Fitting a minibinder to butirosin biosynthesis protein H

How can a binder cover greasy side chains while satisfying the charges scattered among them? That is the problem posed by this site on a Paenibacillus butirosin biosynthesis protein H N-terminal domain-containing protein. All structures and binding changes here are computed predictions, unconfirmed by measurement.

The target: MGVKELELVIPPIVGYQYVAYPLCTALAREEALPWFYSNFIHLYCHQDLEGERASQSVPLTFYGEDFMRCPWLITQKLEREFVLDSQRGIVEFLVNSINSGYTISLYVDEFYIPRRRVYRQMHYAHDILVYGYDDGKRAFFVLGYDEEMQFRKTLVPFHEMEQGFQHLEWTDRYEEQIYLYKFNRAGSYSLDPAFIQESLEQYLSGCDVSRPRRGTADPLDLAFGVNVYPALIRNMPALVRKRDIRPIHILWEHKKTMGMRIDYLCGRQLLAPAFTGCFRPIEERALTLRHVLMKYALTGDDAVLNKGIDEMTSLMDSEKQILESVAEALGHRIAPQPSVT

The starting 92-residue minibinder: MREVREIEFTLERDGEFPTYSLVVPMEDADGKPDALLDFTPDGEAVLLLDDVVEVHAEATLEPLGDGRRRLRLIDASDEQFEAIARLIERLR

Backbone model:
Amino acid sequence: MGVKELELVIPPIVGYQYVAYPLCTALAREEALPWFYSNFIHLYCHQDLEGERASQSVPLTFYGEDFMRCPWLITQKLEREFVLDSQRGIVEFLVNSINSGYTISLYVDEFYIPRRRVYRQMHYAHDILVYGYDDGKRAFFVLGYDEEMQFRKTLVPFHEMEQGFQHLEWTDRYEEQIYLYKFNRAGSYSLDPAFIQESLEQYLSGCDVSRPRRGTADPLDLAFGVNVYPALIRNMPALVRKRDIRPIHILWEHKKTMGMRIDYLCGRQLLAPAFTGCFRPIEERALTLRHVLMKYALTGDDAVLNKGIDEMTSLMDSEKQILESVAEALGHRIAPQPSVT
Amino acid sequence: MREVREIEFTLERDGEFPTYSLVVPMEDADGKPDALLDFTPDGEAVLLLDDVVEVHAEATLEPLGDGRRRLRLIDASDEQFEAIARLIERLR
Repeated sequence: MGVKELELVIPPIVGYQYVAYPLCTALAREEALPWFYSNFIHLYCHQDLEGERASQSVPLTFYGEDFMRCPWLITQKLEREFVLDSQRGIVEFLVNSINSGYTISLYVDEFYIPRRRVYRQMHYAHDILVYGYDDGKRAFFVLGYDEEMQFRKTLVPFHEMEQGFQHLEWTDRYEEQIYLYKFNRAGSYSLDPAFIQESLEQYLSGCDVSRPRRGTADPLDLAFGVNVYPALIRNMPALVRKRDIRPIHILWEHKKTMGMRIDYLCGRQLLAPAFTGCFRPIEERALTLRHVLMKYALTGDDAVLNKGIDEMTSLMDSEKQILESVAEALGHRIAPQPSVT
Repeated sequence: MREVREIEFTLERDGEFPTYSLVVPMEDADGKPDALLDFTPDGEAVLLLDDVVEVHAEATLEPLGDGRRRLRLIDASDEQFEAIARLIERLR
């Protein structure tokens, strides 16, 4: 019993918790970095955010990530009904899972969860990550967005965790799922610069990378890669009306991660050192776009919004120039050199 | 060996912004928005002054109760810390 706390990191991607939670475990070890920087390149955005199918998914996010197949994770997926029907209950399930080395993502009614924005005010189903416990305090260590919109660690008493789990009044398919994540020490992934180069070229061309998945998922009307920028511009009135910064927040996280990827490749001598830091201006401009929507939401000043729309086009062009240079440089570094014998 | 700089301040919970950051907009003496202080969910403090990023530093923000907070900047320069501290004084 006692105290157990599993190793986590806060990843550079926290805007959507279904991405953030598995990354907290996967990136706890540096062995995962070749995999991480080889992925999270592809983006999509709905062509029409007010379209019939857009309300059923996130507006803009990374495409193609499958944490059930991540080489650095041992992943379990089960329906919450399995635990509800158990004689042992959620507290024992979580403790046993943590003792076995698993972090757990599950939906709860946050009305019952301390340090959440809706605590004791509104019933709201939302996922949290449980990564440890203190039996002396009778509390779990939990990660998620708190009442100040910070993605941070808090304590949740056992009895409030039980209430949040047991009193969740409606479920749909996603709210019924419990995910368990453990770092896979037997995992293996070698950095593949040719794959990264190909992914960058697909991103730059706006390639529809969903084709391999069309046999298993309903098609959506999506813009891919750099084509997310014109899609965002077309959908700006809808984003403004909804005060929804999520697409621009994820765009910024993509640029942040891309900069980290480029610097990582420089450190691995796959790009010339002159590329180090080359993407920082792109990240800062994407961050500024995120703040433009925040400023517009607070002021209602259309001049602020119009400045942001103009910047989206300019940012797209600047990003393309840099990423074209990066993709070309990767091609030169990985091409066989003629032997001089 | 990471250098930590701290400042405490009080922020009344004004105007909730419904997504992914704690954001503190600020105005100059004429009531014109000139600065925005953003505490990103992943632990960064970002200061914009006249739409230019002046500070972007690793940070933690700890609630102390009754609207009080402790900001810790990690590896921030003297200029970065002073820029944030100066703007925090405007919250008085």

Each design is compared with its parent, the best design so far, and its edits carry forward only where stated. Residues belong to the binder unless marked as the target's.

Would the binder bind better or worse after R13N/T40W/V46Y? Far worse, by prediction. In the parent, T40 lies against target W252 and V46 against target L287 and H291, while R13 has no steady partner. The design cannot be placed reliably. Two large rings may crowd the interface, though no edit is isolated.

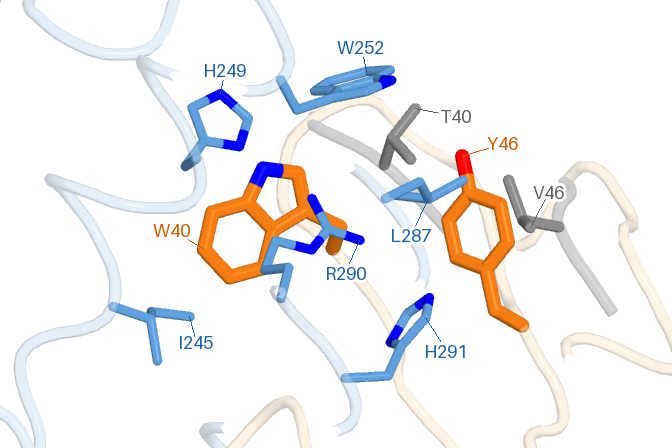
T40W and V46Y near target W252, L287 and H291, with old side chains gray, new ones orange and target residues blue. Dashes in these pictures mark polar contacts in a single prediction; a bond that most other predictions lack is treated as absent in the text.

Does E16P/F17A/D51P improve binding to the target? No, predicted binding is far worse. The edits remove salt bridges from E16 to target R117 and from D51 to target K295 and K307, plus the F17 ring covering target I245, M294 and A297. Proline may also distort strand 2, and no convincing complex emerges.

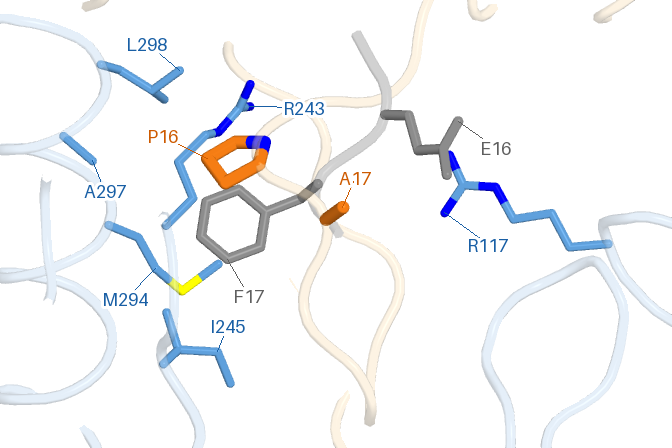
F17A and E16P near target R117, I245, M294 and A297.

On a budget reserved for improvements, does P41M/D51N/P63K qualify? It doesn't; predicted binding drops sharply. P41 nestles against target V14, Y145 and H249 and shares a backbone hydrogen bond with target F151, whereas P63 only grazes the surface. The new arrangement is uncertain, but reshaping the P41 loop or neutralizing D51 could be responsible.

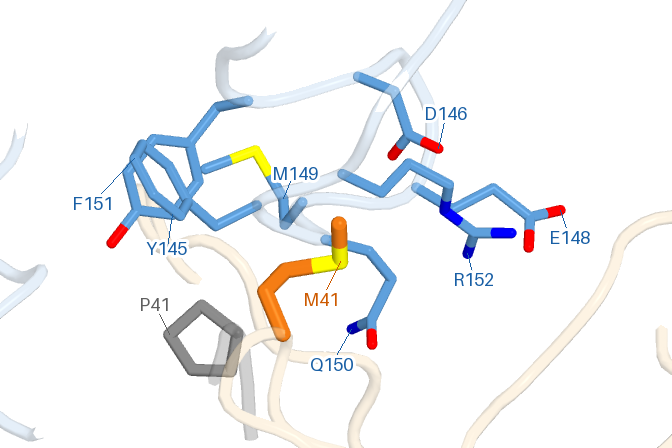
P41M, overlaid on the parent's pose, near target Y145 and F151.

Should D38S go into the affinity-maturation round? Not by itself; it is predicted to undermine binding. D38, on strand 4, forms a salt bridge with target R290 and a hydrogen bond with target H291. Serine's placement is unclear, but in this parent the lost charge probably goes uncompensated.

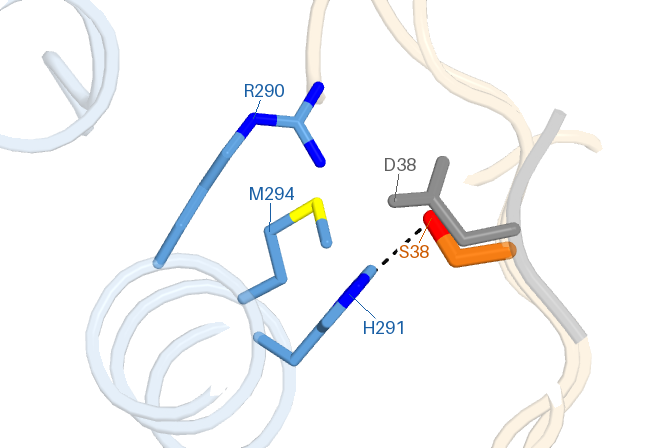
D38S beside target R290, H291 and M294.

Is H56R worth synthesizing for tighter binding? Likely yes, since predicted binding improves. On strand 6, histidine only brushes target E283 and L287. Arginine makes a salt bridge with the first and lies against the second, apparently outweighing nearby target R280's like charge and lost contacts from D38 and V46 to target H291. H56R carries forward.

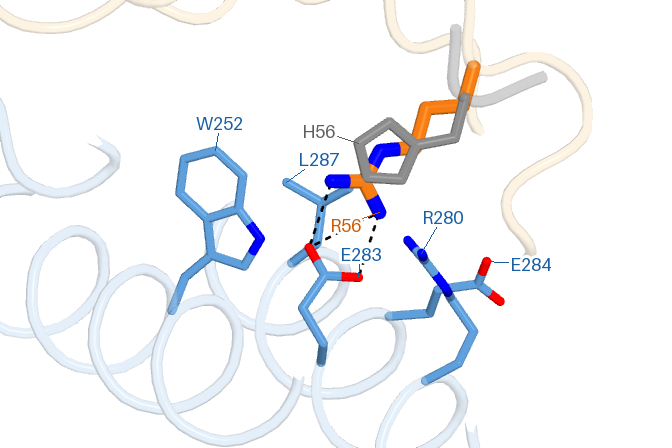
H56R among target R280, E283 and L287.

How does V23Y/R56K rate for binding? Harmful, by prediction. On strand 3, tyrosine keeps valine's contact with target M294 and adds target L298, but L36 loses its hold on that methionine. Lysine keeps the bridge to target E283 without covering target L287. Either loss of packing might explain the result.

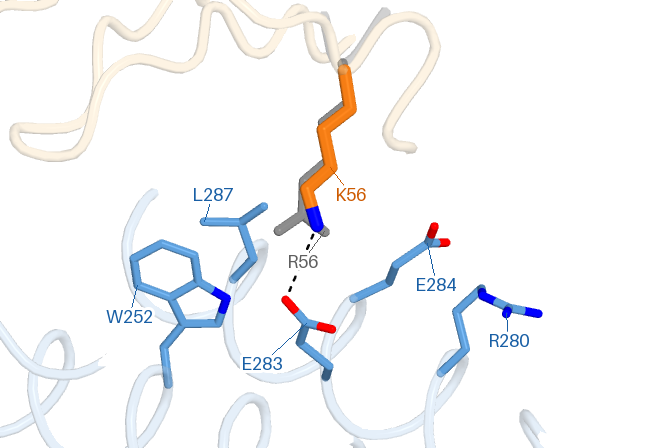
R56K near target E283 and L287.

Would binding be better or worse after L48D/R56E? Much worse is expected. Aspartate puts a charge where L48 rests on target T288 and H291, and glutamate replaces the positive partner of target E283. Burying one acid and repelling another are plausible costs, although the design has no dependable pose.

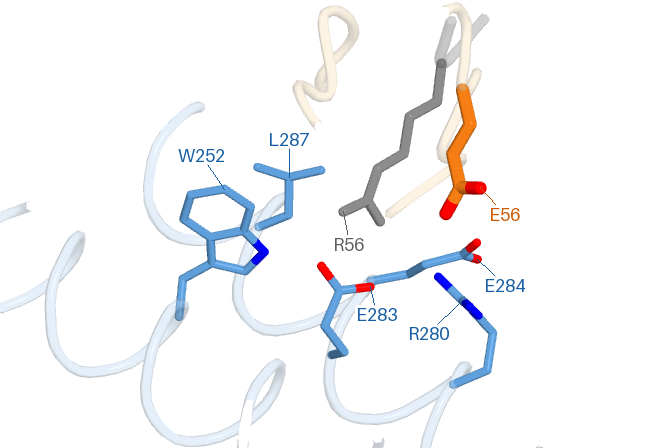
R56E, overlaid on the parent's pose, near target E283 and E284.

Does T40M improve binding? No, on its own it makes modelled binding worse. Methionine keeps threonine's contact with target W252 and reaches target L287 and R290. However, its backbone hydrogen bond to target Q150 disappears, and Y20 lets go of target G15. Among these neighbours, the longer side chain may shift the binder unfavorably.

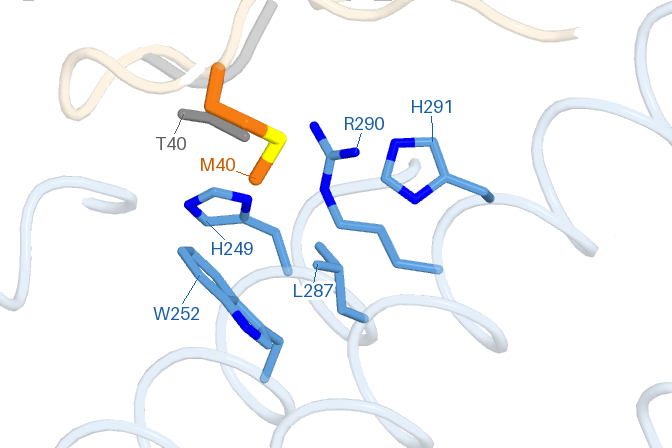
T40M near target W252, L287 and R290.

If only improvements are affordable, does F17M/S21Q/L36Q qualify? It doesn't; predicted binding goes down. F17 lies against target R243, M294 and A297, while methionine merely skims target L298. Q21 keeps serine's hydrogen bond to target R290 and adds packing. Q36 gains a hydrogen bond to target H291 but leaves target M294. The lost nonpolar contacts may outweigh the gains.

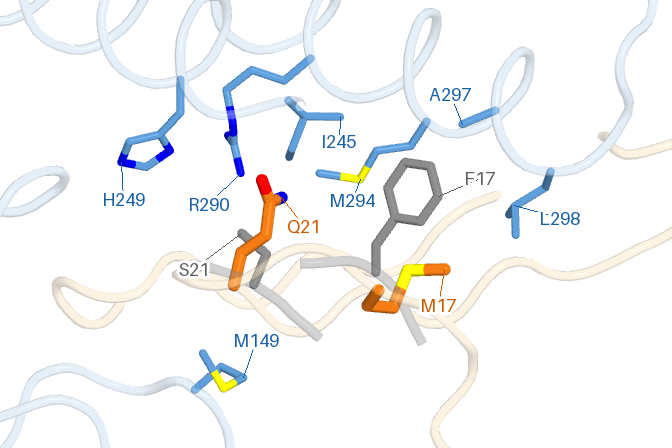
F17M and S21Q near target I245, R290, M294 and L298.

Should Y20D/F39S/P41H enter affinity maturation? No; computed binding suffers badly. The loop residues Y20 and P41 both press against target Y145 and H249, and F39's backbone bonds to target Q150. The new contacts cannot be trusted, but polar replacements probably spoil the fit of those two loops.

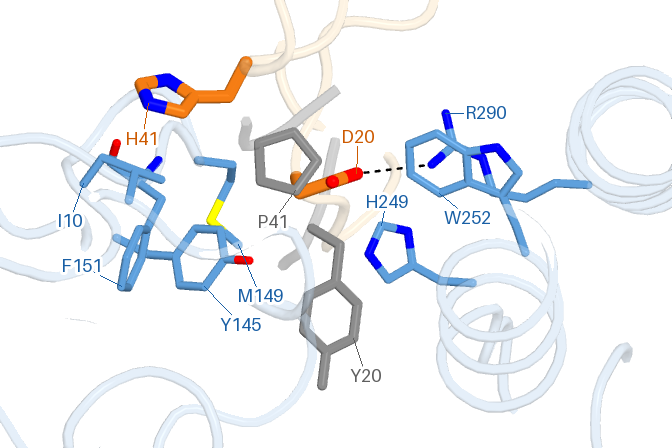
Y20D and P41H near target Y145, F151 and H249.

Is P18I/D38S/T40M worth making for tighter binding? Likely yes; it is predicted to bind better. Where proline meets target I245, isoleucine also reaches target M294 and L298, and F17 moves over to target R117 and E148. S38 trades the bridge to target R290 for a hydrogen bond to target H291. M40 spans target W252, L287, R290 and H291 while keeping the backbone bond to target Q150.

D38S and T40M each hurt alone, so perhaps serine makes room for methionine, or isoleucine pays for both. All three carry forward.

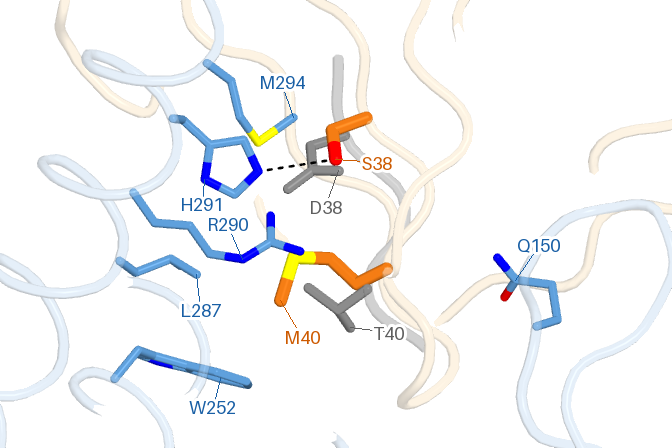
T40M and D38S near target Q150, W252, R290 and H291.

How does L22H/M40E/V53T rate? Very harmful to predicted binding. L22 lightly touches target E148 and M149, and V53 rests on target T288. The design finds no reliable fit. Putting a charge in M40's place beside target W252 and L287 is a likely cause, but all three edits add polarity.

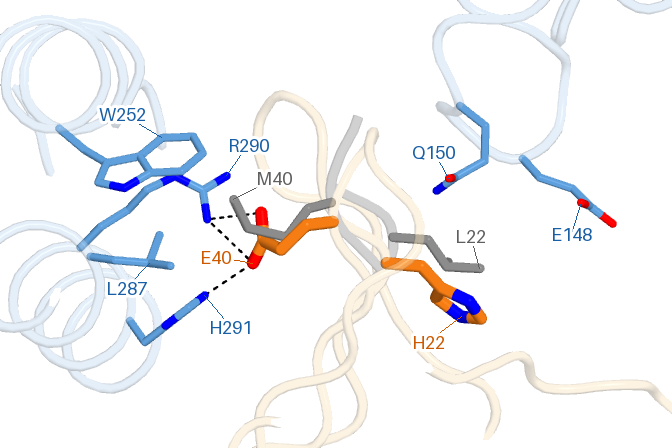
M40E and L22H near target E148, W252 and L287.

Would the binder do better or worse with P33V/D42S? Neither; predicted binding is similar. Valine touches target T299 as proline does, while serine gives up D42's salt bridge to target K256. That loop bridge seems dispensable here, and the parent stays.

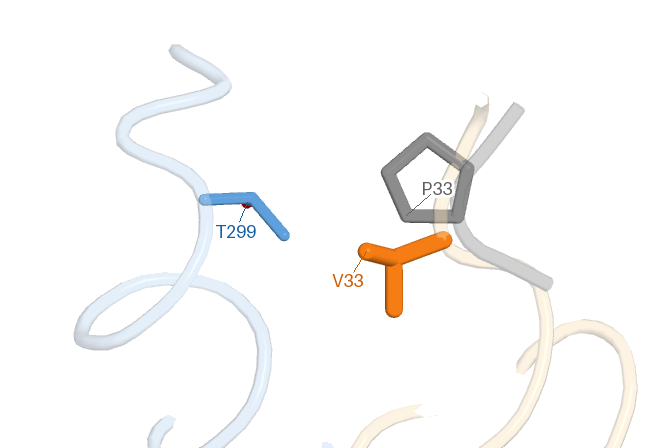
P33V beside target T299.

Does E44I/R56I improve binding? No, modelled binding is far worse. Position 44 loses only a glancing contact with target W252. I56 still covers target L287 but cannot pair with target E283, which suggests that packing alone is insufficient there.

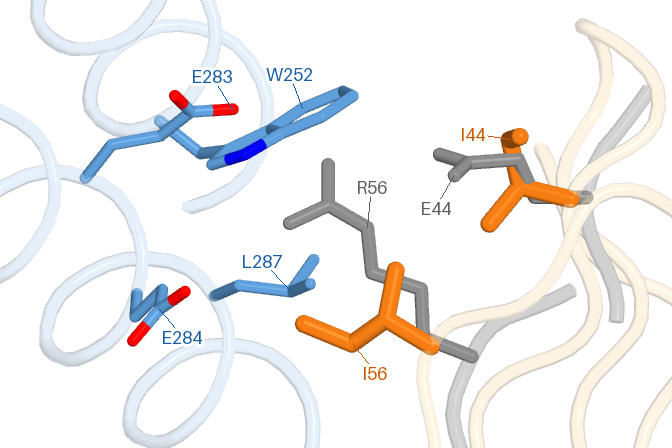
R56I and E44I near target W252, E283 and L287.

With funds only for tighter binders, does D14E/A59S qualify? It does; predicted binding goes up. Neither loop position 14 nor strand position 59 steadily touches the target, before or after. D51 gains packing against target K307, but the contacts do not really explain the improvement. Both edits carry forward.

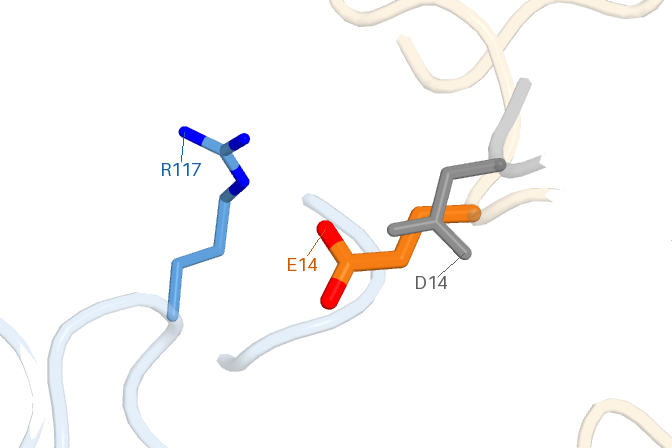
D14E with target R117.

Should I18M/T19K/F39N go into affinity maturation? No; it is expected to weaken binding greatly. I18 fits against target R243, I245, M294 and L298. T19 hydrogen-bonds to the backbone of target R243, and F39's backbone bonds to target Q150. Longer side chains at 18 and 19 may fit poorly, though the complex is too uncertain to tell.

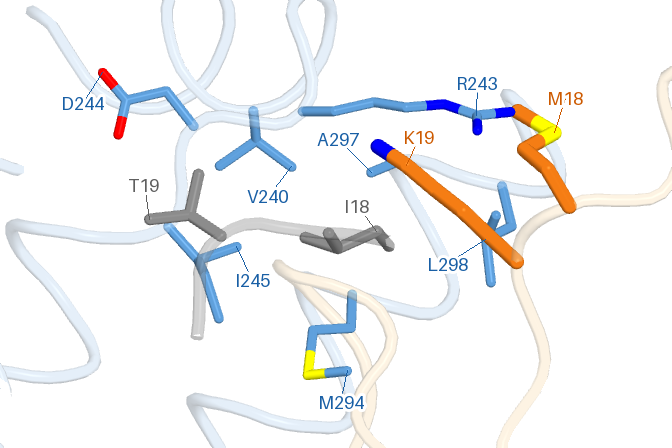
I18M and T19K, overlaid on the parent's pose, near target R243, I245 and M294.

Is P33Y/L36F worth synthesizing for tighter binding? No, it is predicted to bind far worse. Tyrosine loses proline's contact with target T299. Phenylalanine keeps leucine's contact with target M294 and adds target H291 and K295, but E16 leaves target L298, and F17 swings from target R117 and E148 to target M294 and A297. The added bulk may disturb neighbouring packing.

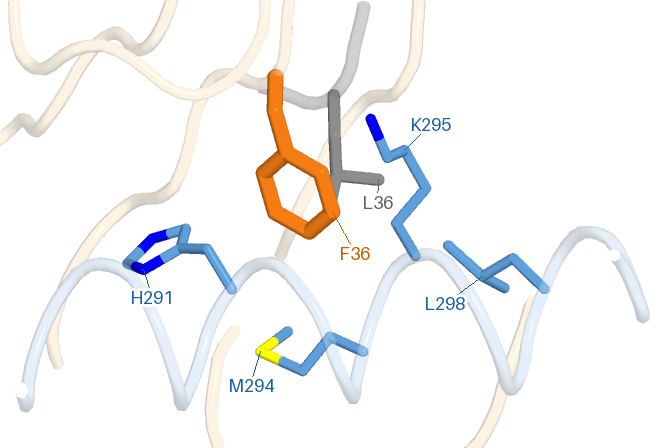
L36F near target H291, M294 and K295.

The best design carries D14E/P18I/D38S/T40M/H56R/A59S. Its interface is modelled with confidence, and it is predicted to bind far better than the start.

Its sequence: MREVREIEFTLEREGEFITYSLVVPMEDADGKPDALLSFMPDGEAVLLLDDVVEVRAESTLEPLGDGRRRLRLIDASDEQFEAIARLIERLR

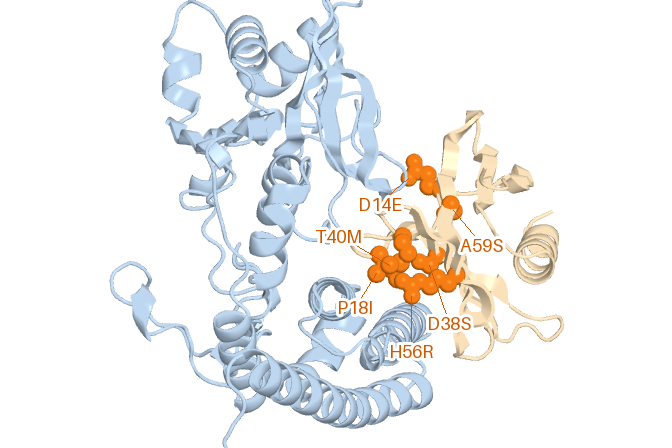
The final complex, with the target pale blue, the binder pale orange and side chains that differ from the start as orange spheres.

The predictions favor a binder that covers the target's helices with fitted nonpolar side chains: isoleucine at 18 against target I245, M294 and L298, and methionine at 40 against target W252 and L287, accompanied by a small serine at 38. These three are supported only as a set. At 56 they favor arginine, which both pairs with target E283 and covers target L287. E14 and S59 are favored together, for unclear reasons.

The favored designs also keep the rings of Y20 and P41 against target Y145 and H249, backbone bonds to target Q150, F151 and R152, and an acid at 51 facing target K295 and K307. Judging from combined edits, the predictions argue against acids at 20, 40, 48 and 56, and against aromatic bulk at 23, 36, 40 and 46, even where it adds contacts.